Biochemist: An arginine on one strand of our target, a DUF6299 domain-containing protein, meets loops from both chains of an antibody Fv.

The target reads: MRVSTRRLTVTALSALAAATAFTAPADARSHENSISVQEVGHISEDGHVTLYGTYACAPSSPRGVQIQLTLAQDATRLGFGGEEAVCDGREHDWSASASLELVDVHPGAAGAQARLQAASLNSGFGVRVSYLAQAERDIVLEEKHR

The starting Fv reads: VH: QVQLQESGPGLVKPSETLSLTCTVSGFSVSLYDLHWVRQAPGKGLEWLGVIFASGKTKYNTPFTSRLTISVDTSKNQFSLKLSSVTAADTAVYYCARSIFYSPRHWGQGTLVTVSS VL: EIVLTQSPDFQSVTPKEKVTITCRASQSVDDFLHWYQQKPDQSPKLLIKHATELVSGIPSRFSGSGSGTDFTLTINSLEAEDAATYYCQQSNIYPFTFGQGTKLEIK

Structure prediction before any mutation:
Amino acid sequence: MRVSTRRLTVTALSALAAATAFTAPADARSHENSISVQEVGHISEDGHVTLYGTYACAPSSPRGVQIQLTLAQDATRLGFGGEEAVCDGREHDWSASASLELVDVHPGAAGAQARLQAASLNSGFGVRVSYLAQAERDIVLEEKHR
Amino acid sequence: QVQLQESGPGLVKPSETLSLTCTVSGFSVSLYDLHWVRQAPGKGLEWLGVIFASGKTKYNTPFTSRLTISVDTSKNQFSLKLSSVTAADTAVYYCARSIFYSPRHWGQGTLVTVSS
Amino acid sequence: EIVLTQSPDFQSVTPKEKVTITCRASQSVDDFLHWYQQKPDQSPKLLIKHATELVSGIPSRFSGSGSGTDFTLTINSLEAEDAATYYCQQSNIYPFTFGQGTKLEIK
């Protein structure tokens, strides 16, 4: 498989090799909290951006873990997301959308950050945000036609 | 492996234009935000500007009338031109690539001396 | 523009001691504050991004804290190779700016 120069980080791993899924070595695998961002995001004709990825978080995670996104393009920064994660130790897909009505975001190169985060109360009436996992990735935004 | 390398004349006369090129490997200049930073001898770091993947630029305020950052996609290079230089422009010049606003990959720097 | 003021400008430290360097922003930069190490004749090296996130490959004795206007870089149990100049940098508001630097020397 030839790798596009735009996608120098694309790994040519066969999903079938993963699907033939050999059992881990006899020692238990560490299943850490994780989050990823898919390299390609979409801008819809009705002016929404959608990002995609996967996550996993342990059943011992704090309550109310959320998926938070930041999209960066040029000098523009757009924060969105807030969907609650399912922390059961399994990998899940995520997607998140935001309106572009008030921001200048267009097809082409962009950056994305995804975070699994939880809020908790500090002593003294504060809210503390903790990050269970995060990832930053260069992405491409493509128009999606209906 | 991501690499950046600055090149250009090490000596520039006052009132002339300082011109530097950053040659990159391991990535395409058209897909990333690319920065120039300088450091005068014995001094701190000074951010000069950025060229975004879109081709738009942002320059630090003192340099808006003198600085041009541009990209040559066919050579996988980006460049800096600083016009009307003085001795105050003597510095080590660095090129850098950022991931999400934090320059992480840096060239090794090149000293430019402005002297008659 | 946002001015970043580091403290101290210079510190001479004994190995194995804890070192704390502060960075104060003239206005809020949220968590868009980063820390760099620069050794003589080398380019800057990113240590901490977004105030608290240790960069892959950086020793765990480095840590960052703070948000808004007050930030701290901590080196627990200083090593001889940590002698360098340290800079904070903000990326919340253009133009990006650096602190004036903190030079650490080993006694």
């Amino acid at each position: 498989m030839r790798v596009s120069t735009r996608r120098l980080t694309v790994t040519a791993l066969s999903a079938l090799a993963a699907a033939t899924a050999f059992t881990a070595p006899a020692d238990a695998r560490s299943h850490e909290n994780s989050i990823s961002v898919q390299e390609v995001g979409h801008i819809s004709e009705d002016g929404h951006v959608t990002l995609y990825g996967t996550y996993a978080c342990a059943p011992s995670s704090p309550r109310g873990v959320q998926i938070q996104l930041t999209l960066a393009q040029d000098a523009t920064r757009l924060g969105f997301g807030g969907e609650e994660a399912v922390c059961d130790g399994r990998e899940h897909d995520w997607s998140a959308s935001a309106s572009l009505e008030l921001v200048d975001v267009h097809p082409g190169a962009a950056g994305a950050q995804a975070r699994l985060q939880a809020a908790s109360l500090n002593s003294g009436f504060g809210v503390r945000v903790s990050y269970l996992a995060q990832a930053e990735r260069d992405i491409v935004l493509e128009e999606k036609h209906r | 492996q991501v690499q950046l390398q600055e090149s250009g004349p090490g000596l520039v006369k006052p009132s002339e234009t300082l011109s530097l090129t950053c040659t990159v490997s391991g990535f395409s200049v058209s897909l990333y935000d690319l920065h120039w930073v300088r450091q005068a001898p014995g001094k701190g770091l000074e951010w000069l500007g950025v060229i975004f993947a879109s081709g738009k630029t942002k320059y630090n305020t003192p340099f808006t009338s003198r600085l041009t950052i541009s990209v040559d996609t066919s050579k996988n290079q980006f460049s800096l031109k600083l016009s009307s230089v003085t001795a105050a422009d003597t510095a080590v010049y660095y090129c850098a690539r950022s991931i999400f606003y934090s320059p992480r990959h840096w060239g090794q720097g090149t000293l430019v001396t402005v002297s008659s | 523009e946002i001015v970043l003021t580091q403290s101290p400008d210079f510190q001479s430290v004994t190995p194995k001691e804890k070192v704390t360097i502060t960075c104060r922003a003239s206005q809020s930069v949220d968590d868009f504050l980063h820390w760099y190490q620069q050794k003589p004749d080398q380019s800057p090296k990113l240590l901490i991004k977004h105030a608290t996130e240790l960069v892959s490959g950086i020793p765990s004795r480095f840590s960052g804290s703070g948000s808004g206007t007050d930030f701290t870089l901590t080196i627990n149990s200083l090593e001889a190779e940590d002698a360098a100049t340290y800079y904070c940098q903000q990326s919340n508001i253009y133009p990006f700016t650096f602190g004036q630097g903190t030079k650490l020397e080993i006694k």

What surrounds that arginine?

Structural biologist: Arg77 lies near a patch of small residues, including Ala72, Gly111 and Ala112, and the site also has the acidic Asp74, Glu136 and Asp138. Target residues carry no prefix, while H: and L: mark the antibody's heavy and light chains, each numbered sequentially. All structures and effects here come from computation, not experiment. Each mutant is built on and compared with the current lead, initially the starting Fv.

Biochemist: Is the binder improved by L:p.Asn92Leu?

Structural biologist: It appears not; predicted binding is about the same. In CDR-L3, L:Asn92 hydrogen-bonds to Arg77, whereas leucine only grazes it. H:Tyr101 gains a hydrogen bond to that arginine, which may compensate. Asparagine stays.

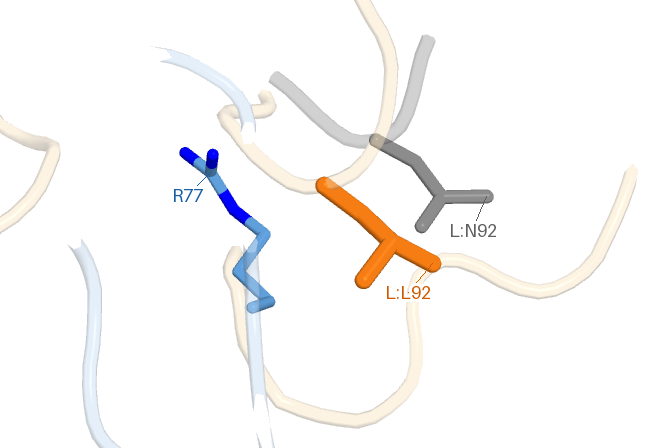
L:p.Asn92Leu beside Arg77, with the old side chain gray, the new one orange and the target blue. These views use one predicted model apiece and draw its polar contacts as dashes; some don't hold up in repeat predictions, and the text doesn't count them.

Biochemist: Following L:p.Phe32Tyr, how does the binder compare?

Structural biologist: It is predicted to bind better and becomes the current lead. At this CDR-L1 position either ring rests against Arg77, a natural pairing of aromatic face and positive charge. The contacts show no clear reason for the gain, although later models give the tyrosine a hydrogen bond to Arg77, so its hydroxyl may contribute.

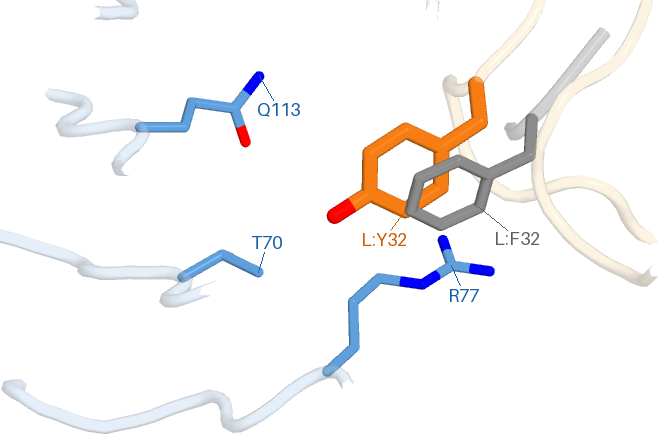
L:p.Phe32Tyr with target residues Thr70, Arg77 and Gln113.

Biochemist: Does H:p.Tyr32His enhance binding?

Structural biologist: Yes, in the prediction, and it is carried forward. In CDR-H1, tyrosine simply leans against Asp138. Histidine preserves that contact and adds a hydrogen bond, so its ring nitrogen probably offers the carboxylate a better-placed partner.

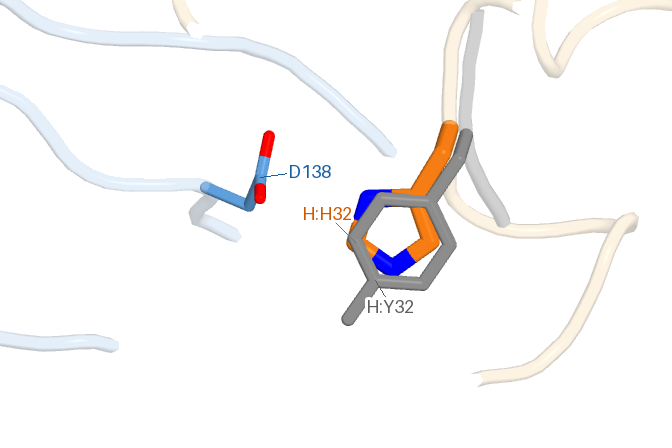
H:p.Tyr32His beside the target's Asp138.

Biochemist: Could H:p.Ser54His give a tighter hold?

Structural biologist: No, the modelled hold is far looser. H:Ser54, in CDR-H2, hydrogen-bonds to Asp74. Histidine instead bonds to Gln73 and the Ala109 backbone, and also touches His106 and Gly108. These new contacts apparently cannot replace a small hydroxyl paired with Asp74.

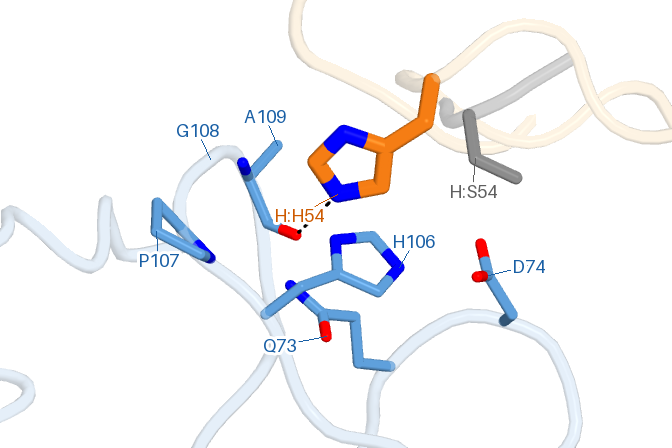
H:p.Ser54His with target residues Gln73, Asp74, His106 and Ala109.

Biochemist: Would H:p.Ser54Tyr leave binding unaffected?

Structural biologist: No, binding is expected to drop sharply. The model cannot place this mutant reliably, so its contacts are unknown. Tyrosine has a hydroxyl too, but presumably holds it too far out to reproduce serine's bond to Asp74.

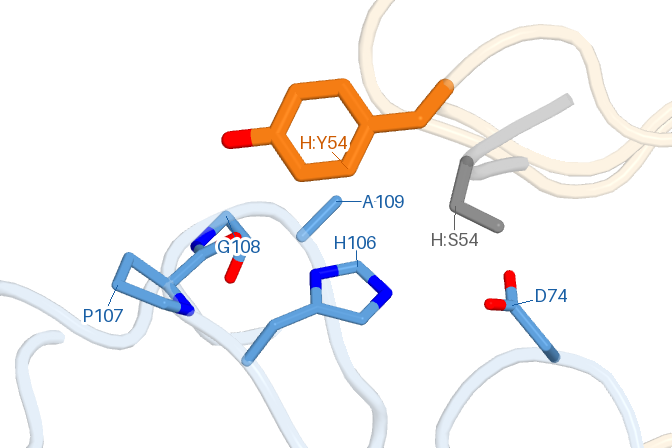
H:p.Ser54Tyr with the target's Asp74 and His106 through Ala109.

Biochemist: Is L:p.Asn92Asp an improvement?

Structural biologist: It appears not; computed binding hardly changes, and asparagine remains. Aspartate keeps the backbone hydrogen bond with Arg77 and turns the side-chain bond into a salt bridge. The cost of stripping water from the charges may cancel the added attraction.

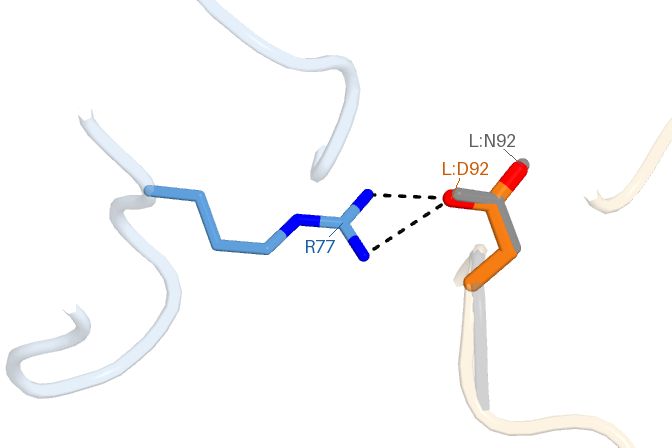
L:p.Asn92Asp beside the target's Arg77, with the old binder overlaid on the new pose.

Biochemist: How does H:p.Phe100His compare with the current lead?

Structural biologist: It is predicted to bind far worse. H:Phe100, in CDR-H3, spreads across Thr70, Ala72, Gly111, Ala112, Gln113 and Glu136. Histidine bonds to the Ala112 backbone but loses Thr70, Ala72 and Gln113. Elsewhere, L:Asn92 loses its bonds to Arg77, and H:His32 fits less closely against Asp138. The patch of small residues seems to prefer a broad, nonpolar ring.

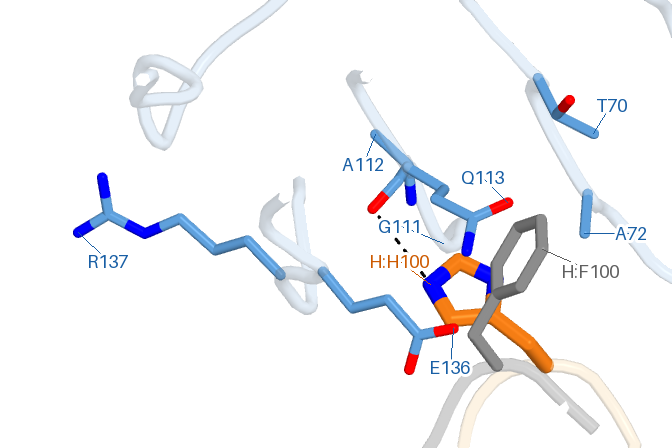
H:p.Phe100His with target residues Thr70, Ala72, Gly111 through Gln113, and Glu136.

Biochemist: Does H:p.Tyr101Phe strengthen binding?

Structural biologist: No, predicted binding is essentially unaltered, so tyrosine stays. Both rings at this CDR-H3 position lie against Ala72 and Arg77, suggesting that the hydroxyl adds little.

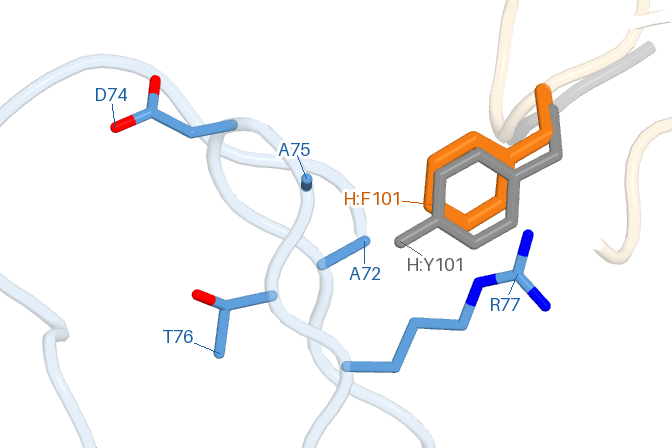
H:p.Tyr101Phe with the target's Ala72 and Asp74 through Arg77.

Biochemist: Could H:p.Tyr101Asn tighten the hold?

Structural biologist: No, the modelled hold stays similar, and the current lead stands. The ring's contacts with Ala72 and Arg77 give way to a hydrogen bond to Arg77. L:His50 also gains a bond to Gln113, and the L:Ser91 backbone one to Arg77. Polar contacts may make up for the missing ring.

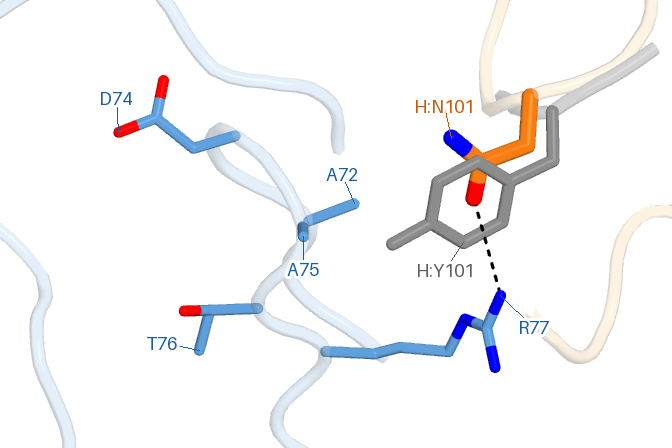
H:p.Tyr101Asn with the target's Ala72 and Asp74 through Arg77.

Biochemist: Is it true that H:p.Phe100Asp would leave binding unaffected?

Structural biologist: No, computed binding falls steeply. No trustworthy arrangement of the complex emerges, so I can only infer the cause. Aspartate removes the ring covering the patch around Gly111 and would bring a negative charge near Glu136.

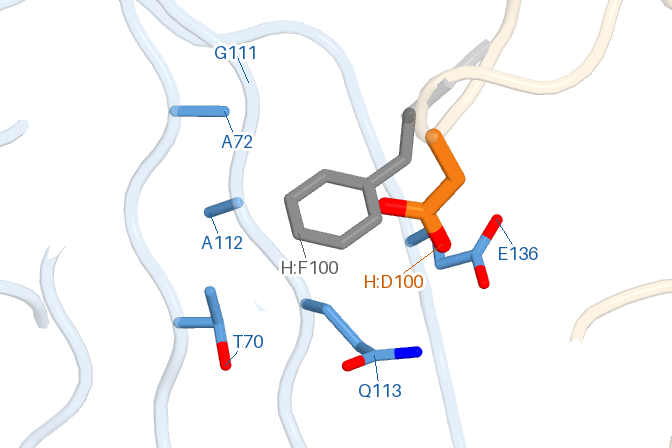
H:p.Phe100Asp overlaid on the earlier design's pose, with target residues including Ala72, Gly111 and Glu136.

Biochemist: Is the binder improved by H:p.Phe52Ile?

Structural biologist: It appears not; predicted binding worsens greatly. In CDR-H2, H:Phe52 lies against the target loop at Asp74 and Ala75. The mutant's placement is too uncertain to read contacts from, but a branched side chain may fit that loop poorly compared with a flat ring, even though both are hydrophobic.

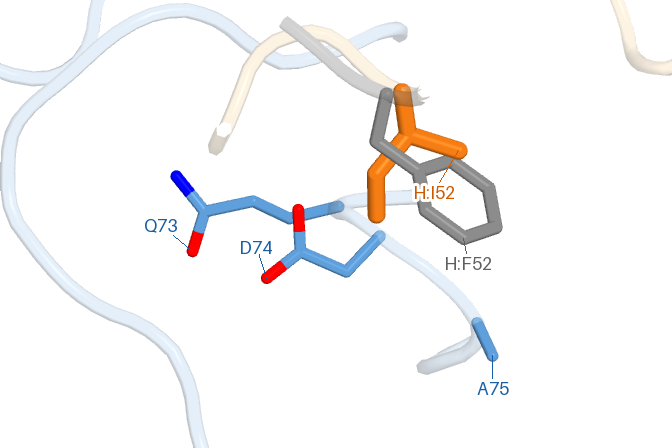
H:p.Phe52Ile overlaid on the earlier design's pose, with target residues Gln73, Asp74 and Ala75.

Biochemist: Following H:p.Phe100Thr, how does the binder fare?

Structural biologist: It is expected to bind worse than the current lead. Threonine touches Gly111 and hydrogen-bonds to Glu136 but gives up the rest of phenylalanine's footprint. H:Tyr101 now reaches Thr70 and L:His50 reaches Gln113, which may cushion the loss.

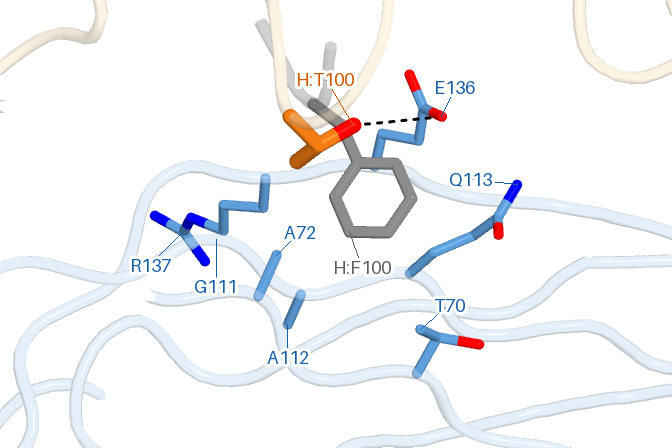
H:p.Phe100Thr with target residues including Thr70, Gly111, Gln113 and Glu136.

Biochemist: Does H:p.Ser54Ala enhance binding?

Structural biologist: No, it greatly reduces predicted binding. Alanine lacks the hydroxyl that bonds to Asp74 and merely brushes that residue and His106. Since a small replacement suffers along with histidine and tyrosine, bulk alone cannot explain the pattern. Serine's hydrogen bond is the likely common factor.

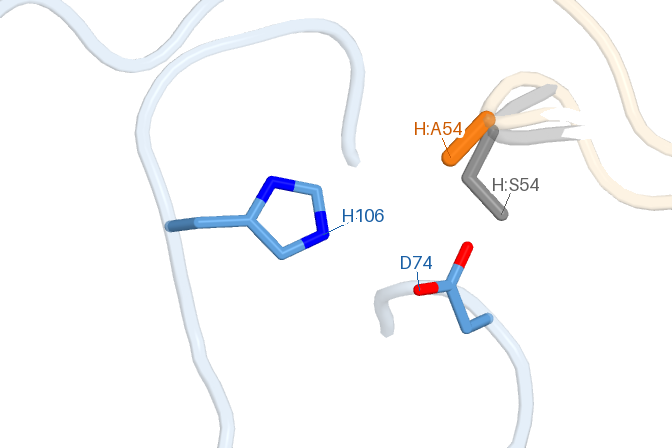
H:p.Ser54Ala with the target's Asp74 and His106, the old binder overlaid on the new pose.

Biochemist: Could L:p.Glu53Val give a tighter hold?

Structural biologist: Yes, the modelled hold is tighter, and this becomes the current lead. In CDR-L2, L:Glu53 touches Gln134 but puts its negative charge close to Glu136. Valine keeps the Gln134 contact without the charge. Relief of that repulsion plausibly explains the gain, even though L:Lys49 loses some close contact with Glu136.

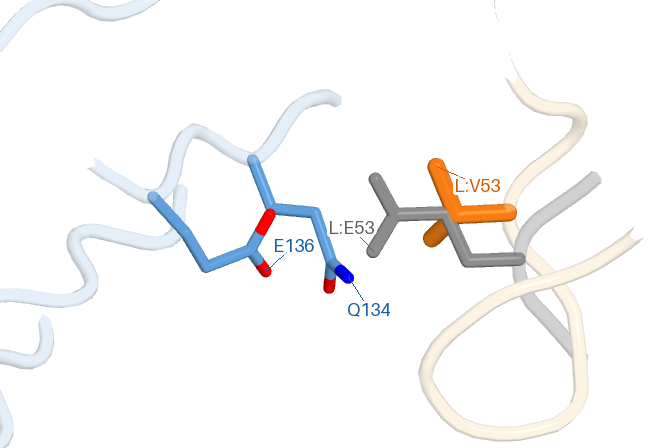
L:p.Glu53Val with target residues Gln134 and Glu136.

Biochemist: Would binding be unaffected by H:p.Phe100Leu?

Structural biologist: No, it is predicted to drop. Leucine still covers Gly111, Ala112, Gln113 and Glu136 but misses Thr70 and Ala72. The light chain also loses contacts, including the hydrogen bond from L:Tyr32 to Arg77. Hydrophobicity seems insufficient without the ring's reach.

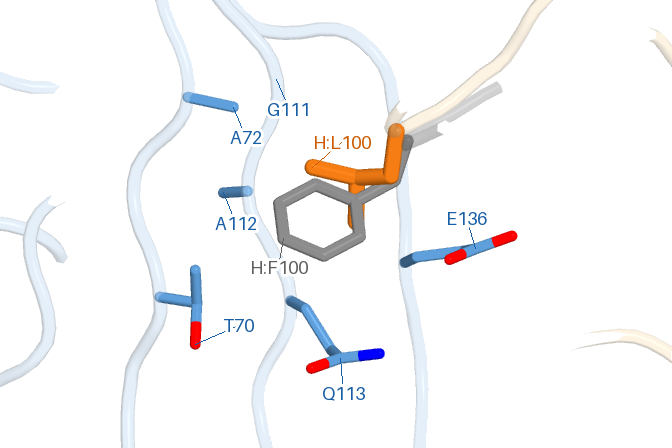
H:p.Phe100Leu with target residues Thr70, Ala72, Gly111 through Gln113, and Glu136.

Biochemist: Is the binder improved by L:p.Phe96Trp?

Structural biologist: It appears so; computed binding improves, and the mutation is kept. Neither residue at this CDR-L3 position contacts the target consistently, so the contacts do not explain it. The larger ring might support neighbouring binding loops, but that is conjecture.

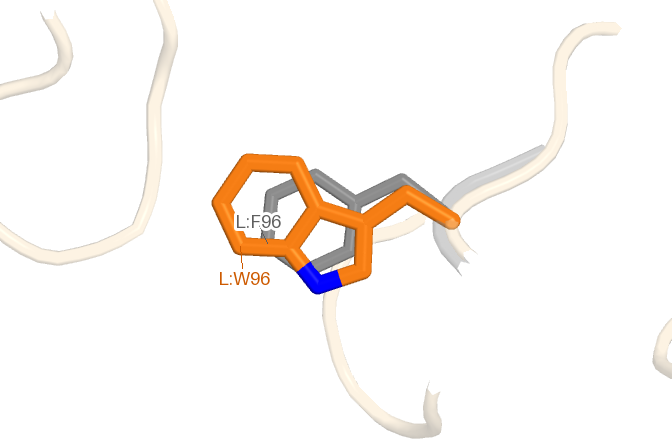
L:p.Phe96Trp, with no target residue near enough to be drawn.

Biochemist: With L:p.Tyr32Trp, how does binding compare?

Structural biologist: It is predicted to be worse than the current lead's. Tyrosine both rests against Arg77 and hydrogen-bonds to it. Tryptophan keeps the ring contact and reaches Thr70 but loses that bond, which may be worth more than the extra surface.

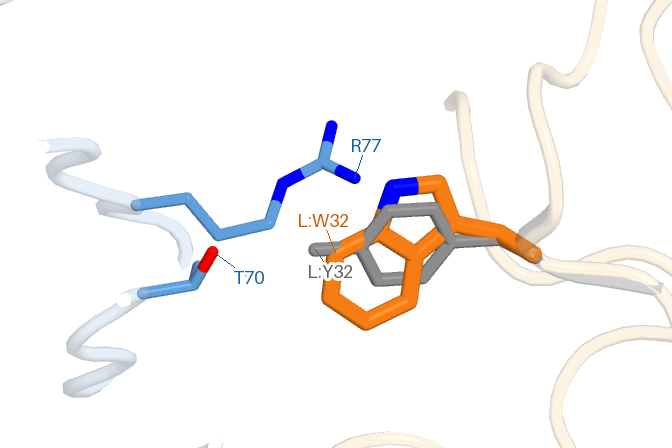
L:p.Tyr32Trp with the target's Thr70 and Arg77, the old binder overlaid on the new pose.

Biochemist: Which design comes out best overall?

Structural biologist: The one combining H:p.Tyr32His, L:p.Phe32Tyr, L:p.Glu53Val and L:p.Phe96Trp. It is predicted to bind far better than the starting Fv, with a confidently modelled interface.

Its sequence is: VH: QVQLQESGPGLVKPSETLSLTCTVSGFSVSLHDLHWVRQAPGKGLEWLGVIFASGKTKYNTPFTSRLTISVDTSKNQFSLKLSSVTAADTAVYYCARSIFYSPRHWGQGTLVTVSS VL: EIVLTQSPDFQSVTPKEKVTITCRASQSVDDYLHWYQQKPDQSPKLLIKHATVLVSGIPSRFSGSGSGTDFTLTINSLEAEDAATYYCQQSNIYPWTFGQGTKLEIK

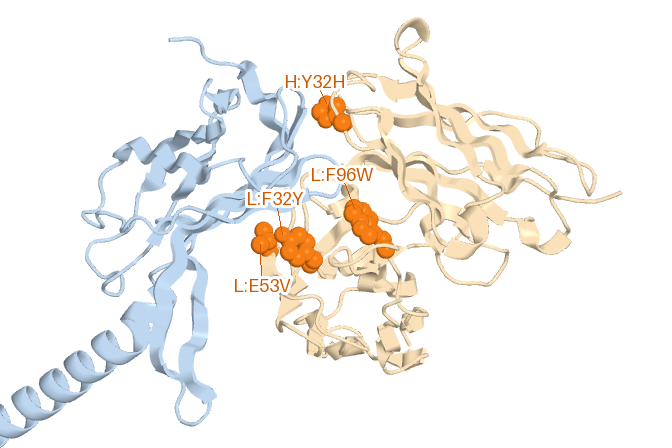
The whole final complex, with the target pale blue, the binder pale orange and the side chains that differ from the start as orange spheres.

Biochemist: So what does this target want from a binder?

Structural biologist: The predictions favor phenylalanine at H:100 across the patch around Gly111, another at H:52 against Asp74 and Ala75, and serine at H:54 bonding to Asp74. These appear to carry the interface, since every replacement tried lowers predicted binding.

Around them, the models favor histidine at H:32 for Asp138, tyrosine at L:32 for Arg77, an uncharged valine at L:53 and tryptophan at L:96. They also show salt bridges that no mutant tests directly: H:Lys56 with Asp74 and Asp104, H:Arg97 with Asp138, L:Lys49 with Glu136, and L:Asp31 with Arg115. H:101 and L:92 tolerate the alternatives tried.

The predictions argue against negative charge near Glu136, smaller or polar substitutes for those heavy-chain phenylalanines, and trading a well-placed hydroxyl for a larger side chain merely because it touches more of the target.